The starting design is a 63-residue helical minibinder for which no confident pose is found on its target, a pectinesterase inhibitor domain-containing protein from Phytophthora. All structures and effects described here are computed, and none has been confirmed by experiment.

Target sequence: MATATSTLLVLLSAWTMATAVASLSSGEEAKVSADLLRAIQSDNARVDILVQLASPAQALQDSCDRSDLSALDRAQQASCVAETLQNFAEQTQQPMKDLLAQHSNLFDSSTFLWISNSVAVKDACQELVMVLARLDAVEKIDLEQVLEIQAGFDVFAAE

Starting design: DKKEIEKEKENLNKLKEILKDYDPFIAEVVDVLSEEYVKKGDVEKIKNLVFNFKYYVKQIKKQ

Predicted structure:
Amino acid sequence: MATATSTLLVLLSAWTMATAVASLSSGEEAKVSADLLRAIQSDNARVDILVQLASPAQALQDSCDRSDLSALDRAQQASCVAETLQNFAEQTQQPMKDLLAQHSNLFDSSTFLWISNSVAVKDACQELVMVLARLDAVEKIDLEQVLEIQAGFDVFAAE
Amino acid sequence: DKKEIEKEKENLNKLKEILKDYDPFIAEVVDVLSEEYVKKGDVEKIKNLVFNFKYYVKQIKKQ
């Protein structure tokens, strides 16, 4: 009977599946949320993801939360925050831009976000998630959530 | 052009009202930047601003 053959094929398949997942270290696997891991268990899955890069918190503290700036009015503080976040995103996002350009067949589109230093990636596959988890610049990968703010609004209000 | 700018201004106003209760500082950042981009008529920067802050709102509410 084919029982021994089936056992061998199962072991080879487990080896292949384990290589795809097991090639991530504990630290790399921890970057990927549990919800996302469940969503990409099938290698045919395509999902919208949000990729979090380096936190701008220290840059904000260094540039905008200094004691010599405590006299700034709110508009000046807001401008400092916006400039710092935009500059930080510009400094830190290039490795991700290069990586996505090299793997353009693994997703549909990407949008780089400076306010949160994150990247929205549409229709990402399992392989892309694994590639992203290995990039040092990536701190967290999660499913993109759809927020319902007000019913019946345009795309902006519904998202 | 003018019609598209008015639509995006409305989107920015909605975003700002949502943010005022959660993060009034970021609402001020949106207000400062939107005024500058609307003055320049830079539709692409206005759209980018709306998109960025929409994702920020998603992250706040996720907590």

Each variant is built on the baseline, the best design up to that point, and compared with it.

## Variant 1: L15F

L15F is predicted to leave binding about the same. The larger, aromatic side chain in the binder's first helix finds no stable contact with the target, and the starting design remains the baseline.

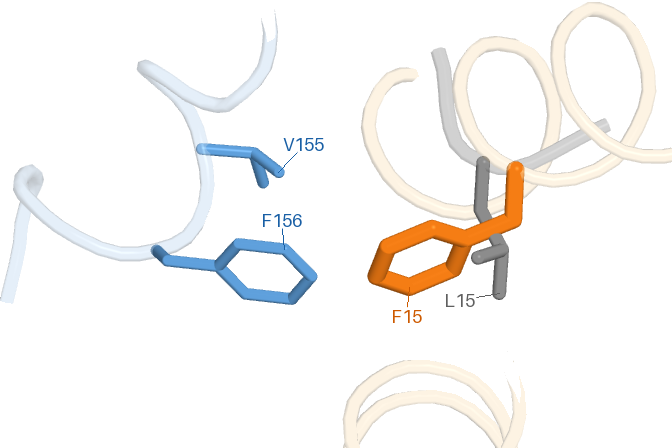
L15F near target Val155 and Phe156, with the old side chain in gray, the new one in orange and target residues in blue. Dashes in these pictures mark polar contacts in a single prediction; a bond that most other predictions lack is treated as absent in the text.

## Variant 2: K54Y

K54Y, in the third helix, is predicted to improve binding. Whereas the lysine version has no reliable placement, Tyr54 rests against target Leu147, Ile149, Phe153 and Val155. These loop residues are all hydrophobic, so a broad aromatic ring probably suits them better than a flexible, charged side chain. The change is carried forward.

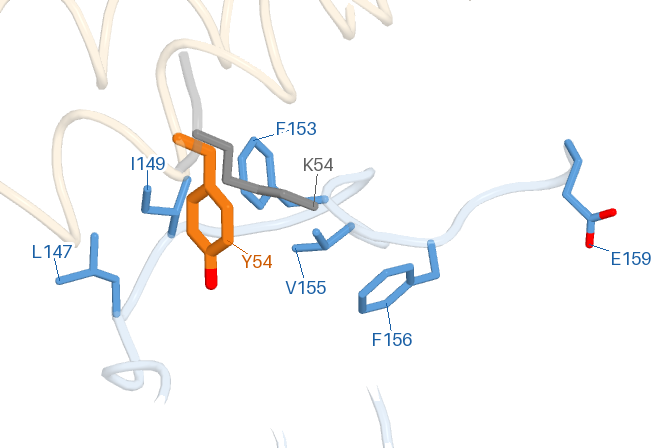
K54Y with target Leu147, Ile149, Phe153 and Val155.

## Variant 3: K47R

The predicted effect of K47R is positive. This third-helix position keeps its charge, and neither lysine nor arginine touches the target consistently, so the contacts do not explain the gain. Arg47 joins the baseline.

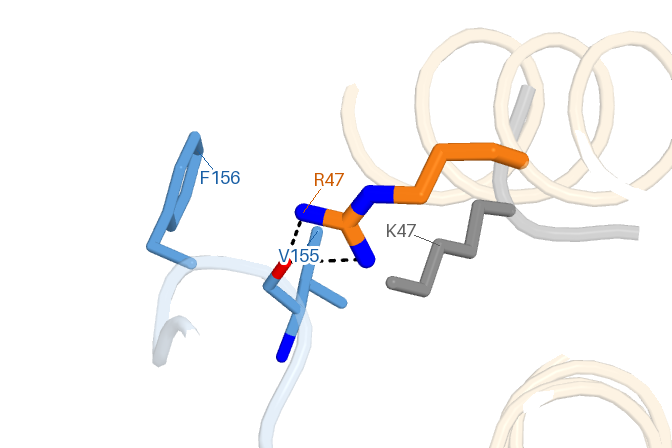
K47R near target Val155 and Phe156.

## Variant 4: N48V

N48V is expected to make little difference. Asn48, in the third helix, hydrogen-bonds to target Trp114, which the nonpolar valine only grazes. Binder Leu49 also loses its contact with Trp114, while binder Lys58 gains packing against target Glu144. The hydrogen bond appears dispensable here, but the change is not kept.

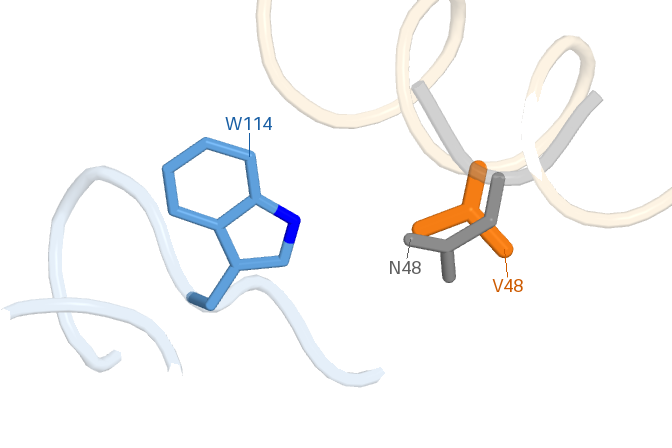
N48V with target Trp114.

## Variant 5: Y56R

Y56R is expected to hurt. The third-helix tyrosine lies against target Ile115, whereas arginine only brushes Ile115 and Ser116. New contacts from binder Gln59 to target Gln52 and from binder Lys62 to target Asp142 do not compensate. A ring probably covers the nonpolar isoleucine better than a charged chain, and Tyr56 stays.

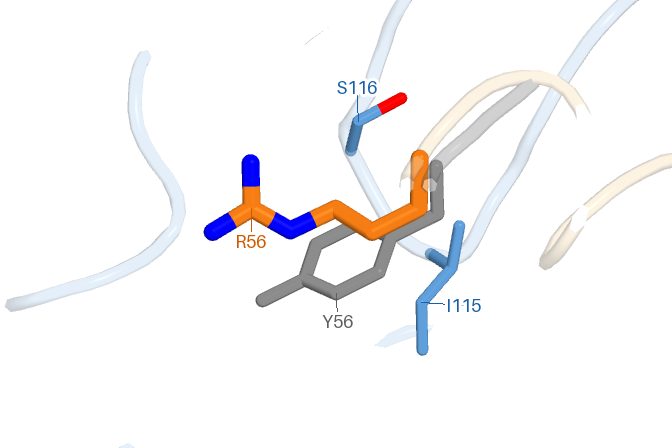
Y56R with target Ile115 and Ser116.

## Variant 6: Y55M/K61E

Y55M/K61E is predicted to impair binding severely. Tyr55, in the third helix, spans target Leu113, Ala120, Glu144 and Phe156, of which methionine retains only Leu113 and Glu144. Further along the helix, Glu61 packs against target Leu147 and Ile149, where lysine made only a glancing contact with Leu147 and Glu148. Binder Phe51 gains target Leu113, but binder Tyr54 loses Ile149.

Losing the broad ring is a plausible cause, although the charge reversal may also contribute. Neither change is adopted.

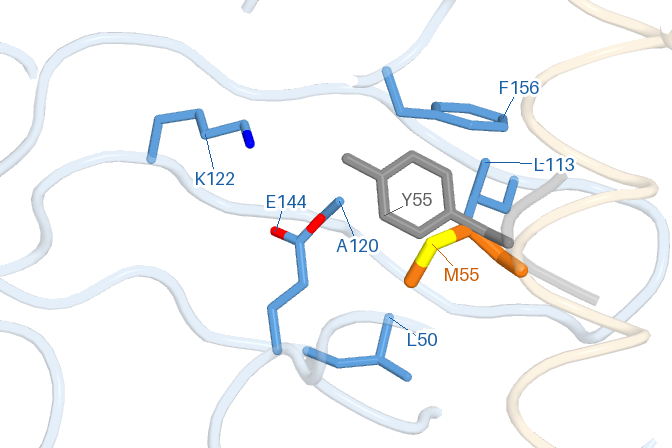
Y55M with target Leu113, Ala120, Glu144 and Phe156.

## Variant 7: N52Q

N52Q has a strongly negative predicted effect. Asn52, midway along the third helix, fits against target Leu113, Trp114 and Ile115 and hydrogen-bonds to the backbone of the last two. Glutamine keeps these interactions and adds a backbone bond to target Phe112.

Other contacts shift, however: among them, binder Asn48 loses its bond to Trp114, and binder Lys62 leaves target Gln145. The extra methylene may disturb the seating of the helix, though the contacts alone do not explain so large a loss. Asn52 is retained.

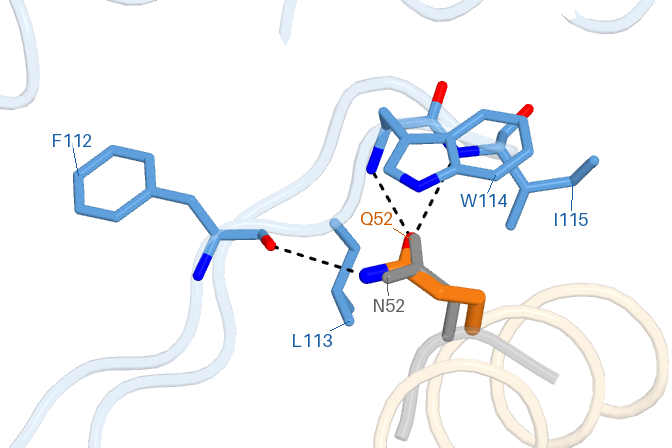
N52Q with target Phe112, Leu113, Trp114 and Ile115.

## Variant 8: N52M

N52M is also expected to hurt greatly. Methionine is longer than asparagine and lacks the amide suited to bonding with the backbone of target Trp114 and Ile115, and the binder no longer has a well-defined pose. Both length and polarity may matter here. The baseline is unchanged.

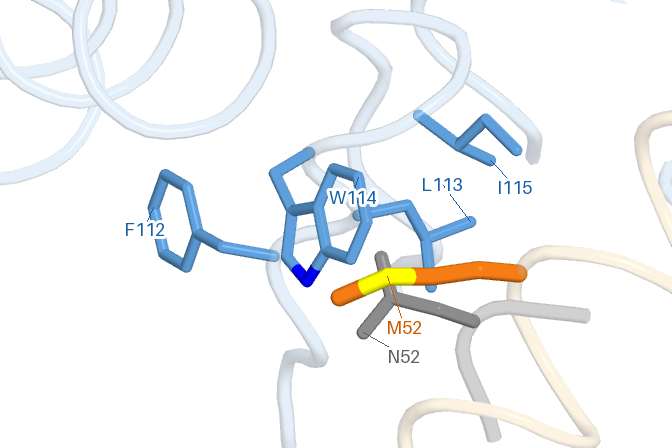
N52M with target Phe112, Leu113, Trp114 and Ile115.

## Variant 9: K58R

K58R is predicted to impair binding. Lys58, late in the third helix, forms a salt bridge with target Glu144 and a hydrogen bond to the backbone of target Gln145. Arginine preserves both and adds packing against these residues and target Leu147. The contacts offer no clear reason for the loss, though the bulkier guanidinium group may fit less comfortably. Lysine stays.

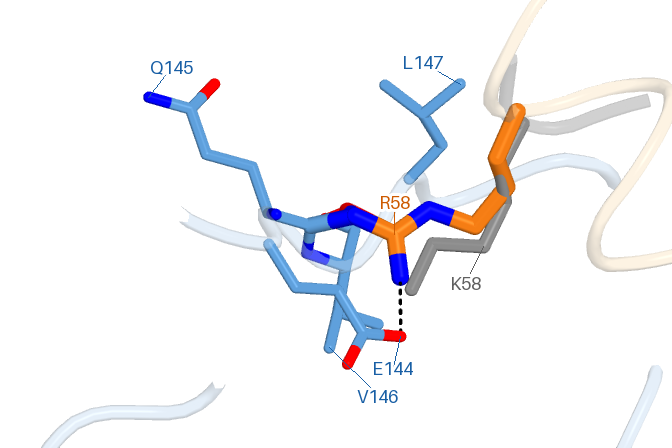
K58R with target Glu144, Gln145, Val146 and Leu147.

## Variant 10: L15F/F51L

For L15F/F51L, the predicted effect is roughly neutral. Position 15 meets target Phe153 as either leucine or phenylalanine. In the third helix, Leu51 keeps the contact that Phe51 made with target Phe156 and trades Val155 for Thr111. Both positions seem to tolerate another hydrophobic side chain, unless opposing effects cancel. The pair is not carried forward.

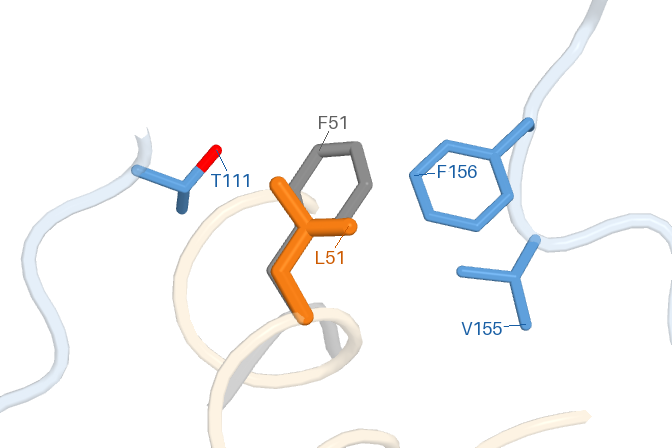
F51L with target Thr111, Val155 and Phe156.

## Variant 11: V32A/F53R

A large negative effect is predicted for V32A/F53R. In the baseline, Val32 of the second helix sits against Ala75 and Ala78 on a target helix, and Phe53 of the third covers target Trp114 and Ile115. With one shortened and the other charged, the binder cannot be placed with confidence. Weakened hydrophobic packing at either site could be responsible, and both changes are discarded.

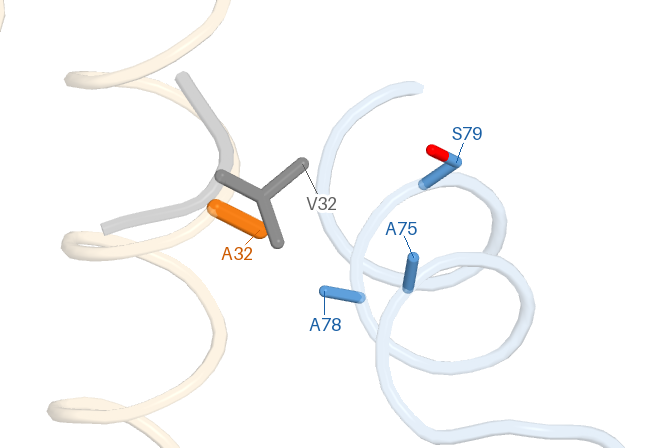
V32A with target Ala75, Ala78 and Ser79.

## Variant 12: R47L/N48A

R47L/N48A is expected to hurt. Position 47 still has no lasting target contact, Ala48 gives up the hydrogen bond to target Trp114, and binder Lys58 comes close to the like-charged target Lys122. Since N48V lost the same bond at no clear cost, that loss alone is an unlikely explanation. Removing Arg47 may matter, but this variant does not isolate it. The baseline stands.

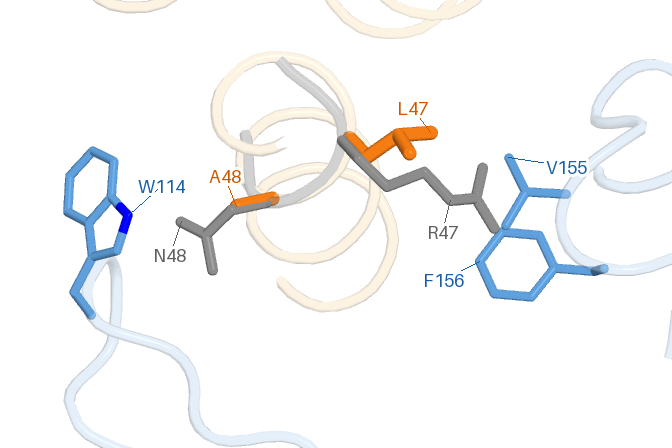
R47L/N48A near target Trp114, Val155 and Phe156.

## Variant 13: N11K

N11K is expected to help. Like asparagine, the lysine in the first helix lies against target Phe153, but it also hydrogen-bonds to the backbone of target Val155 and Ala157. Its longer reach and terminal amine probably let it engage carbonyl groups in this loop. The gain comes despite lost contacts between binder Leu49 and target Trp114 and between binder Tyr54 and target Phe156. Lys11 enters the baseline.

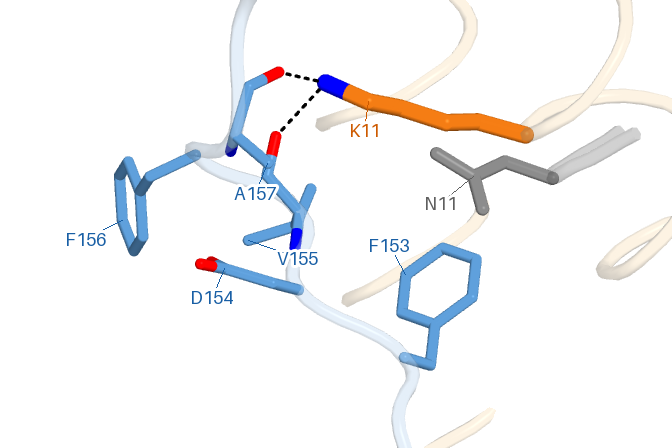
N11K with target Phe153, Asp154, Val155, Phe156 and Ala157.

## Variant 14: F51I/Y56F

F51I/Y56F is predicted to improve binding. Ile51 contacts only target Phe156, whereas phenylalanine also reached Thr111 and Val155. Phe56 keeps the packing on target Ile115, suggesting that the tyrosine hydroxyl is unnecessary.

Elsewhere, binder Leu49 regains target Trp114, Val32 gains target Ser79, and Val57 loses target Ile149. Binder Lys11 moves a backbone bond from target Val155 to Asp154. The benefit may reflect a small resettling of the interface and cannot be assigned to either change. Both are kept.

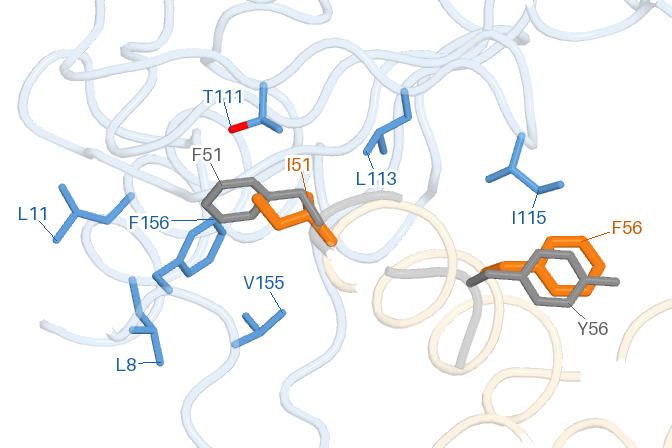
F51I/Y56F with target Thr111, Leu113, Ile115, Val155 and Phe156.

## Variant 15: N52E

The predicted effect of N52E is negative. Glutamate keeps the packing and backbone bonds that asparagine makes with the target's Leu113 to Ile115 segment, but binder Asn48, Leu49 and Phe53 all lose contact with target Trp114. As with glutamine, a longer side chain may unsettle its neighbors, and here it also brings a charge to a largely nonpolar patch. Asn52 remains.

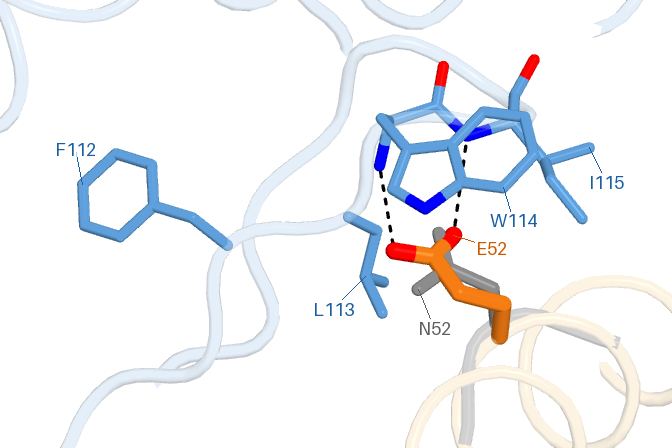
N52E with target Phe112, Leu113, Trp114 and Ile115.

## Variant 16: D31E/N52E

D31E/N52E is predicted to impair binding sharply. Glu52 makes the same contacts as in the previous variant, with the same losses around target Trp114. The steeper drop suggests that D31E adds a penalty in this context. However, this second-helix position has no persistent target contact as either acid, so the cause is unclear. Neither change is kept.

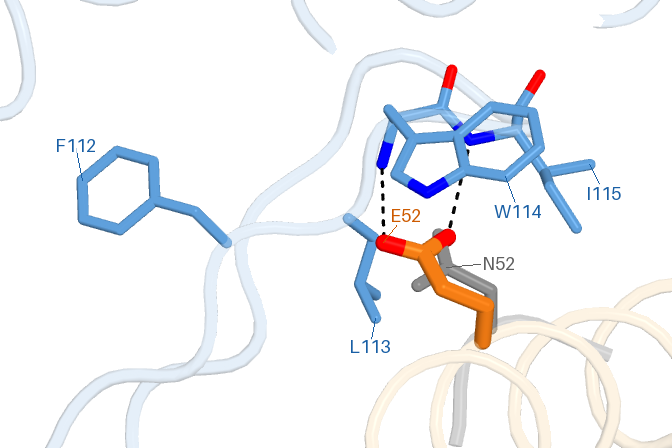
N52E with target Phe112, Leu113, Trp114 and Ile115.

## Variant 17: K61Y

K61Y is expected to hurt. Tyrosine meets target Leu147 just as lysine does, gaining no new partner. Contacts shift around the first helix: binder Lys11 loses target Phe153 and Asp154, and binder Lys14 loses its packing on target Gln150. Binder Lys11 and Val50 pick up target Phe156, and Ile18 picks up Phe153. The ring may push this target loop into a less favorable arrangement. Lys61 is retained.

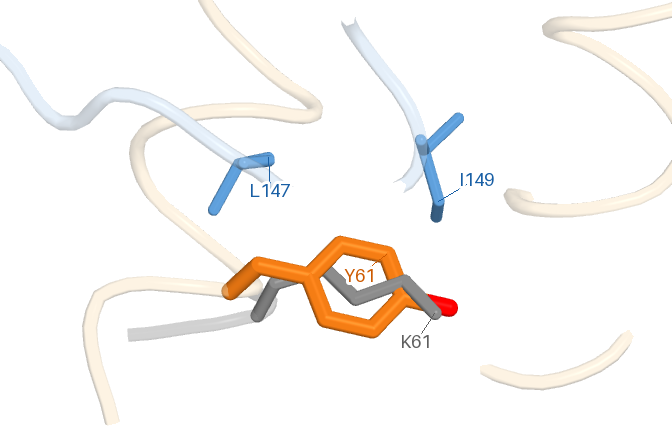
K61Y with target Leu147 and Ile149.

## Variant 18: V29D

V29D has a negative predicted effect. In the second helix, aspartate keeps valine's contact with target Ala78 and adds a salt bridge to target Arg74. Binder Phe25, however, loses its packing on target Gln77, Ala78 and Val81. The ion pair and new contacts from binder Leu33 and Gln59 apparently do not make up for that loss, so Val29 stays.

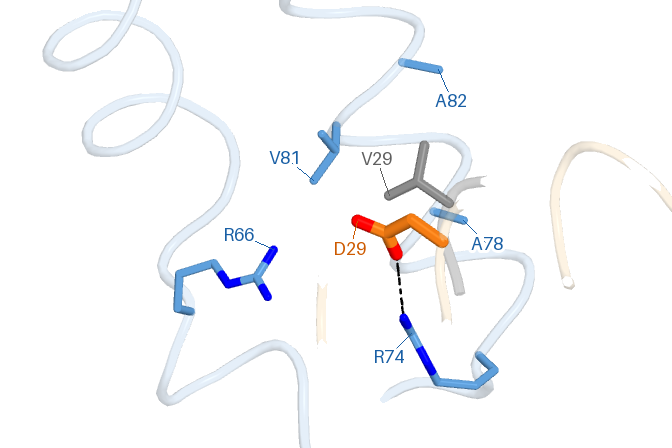
V29D with target Arg74, Ala78, Val81 and Ala82.

## Variant 19: F25I/N52E

F25I/N52E is expected to neither help nor hurt appreciably. Ile25, in the second helix, keeps target Gln77 and Val81 and exchanges Ala78 for Arg74, while binder Val29 gains Val81. Glu52 retains its backbone bonds but no longer packs on target Ile115, and binder Asn48 and Leu49 again lose Trp114. Because N52E alone is unfavorable, F25I seems to offset it, though F25I is not tested by itself. The baseline is unchanged.

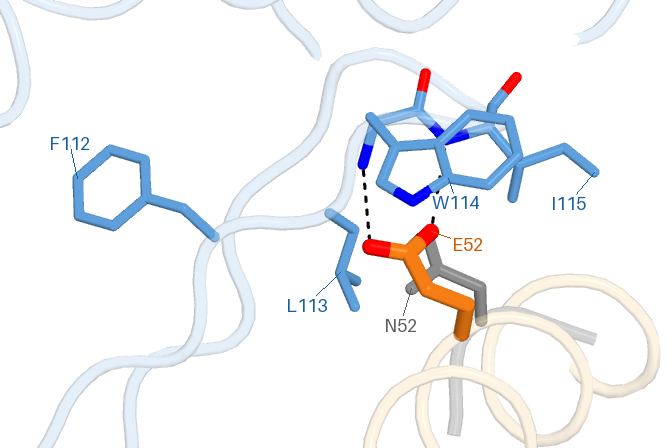
N52E with target Phe112, Leu113, Trp114 and Ile115.

## The resulting design

The best design is variant 14, which carries N11K/K47R/F51I/K54Y/Y56F. It has a confidently modelled interface and is predicted to bind far better than the starting design.

Final sequence: DKKEIEKEKEKLNKLKEILKDYDPFIAEVVDVLSEEYVKKGDVEKIRNLVINFYYFVKQIKKQ

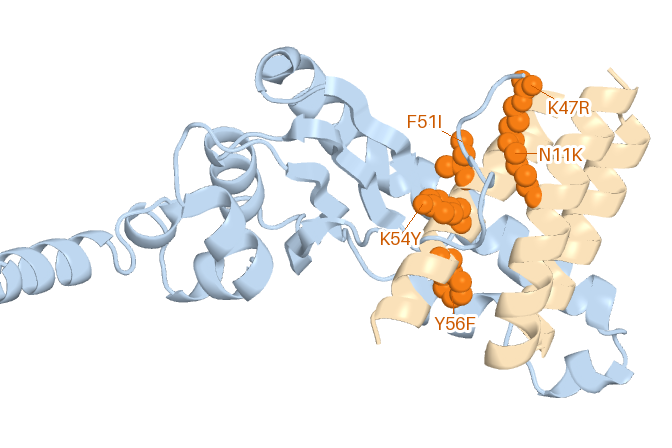
The whole final complex, with the target in pale blue, the binder in pale orange and side chains that differ from the start as orange spheres.

## What the target favors

The predictions favor an interface centered on the binder's third helix. Tyr54 supplies an aromatic ring for the hydrophobic target loop around Ile149, Phe153 and Val155, with a nonpolar residue at 51 against target Phe156. The short amide of Asn52 bonds to the backbone of target Trp114 and Ile115. Around it, rings at 53 and 56 cover that loop and Tyr55 spans the adjacent strands, although positions 53 and 55 are tested only in paired changes.

Lysine is favored at 11 for reaching the target backbone, at 58 for pairing with target Glu144, and over tyrosine at 61. Arginine is preferred to lysine at 47 for reasons the contacts do not reveal. On the second helix, nonpolar residues at 25, 29 and 32 cover the target helix around Ala78.

The models argue against longer side chains at 52, against charges in place of hydrophobic packing at 29 and 56, and possibly against one at 53. An added hydrogen bond or salt bridge is not in itself a predicted gain, particularly when neighboring contacts are lost.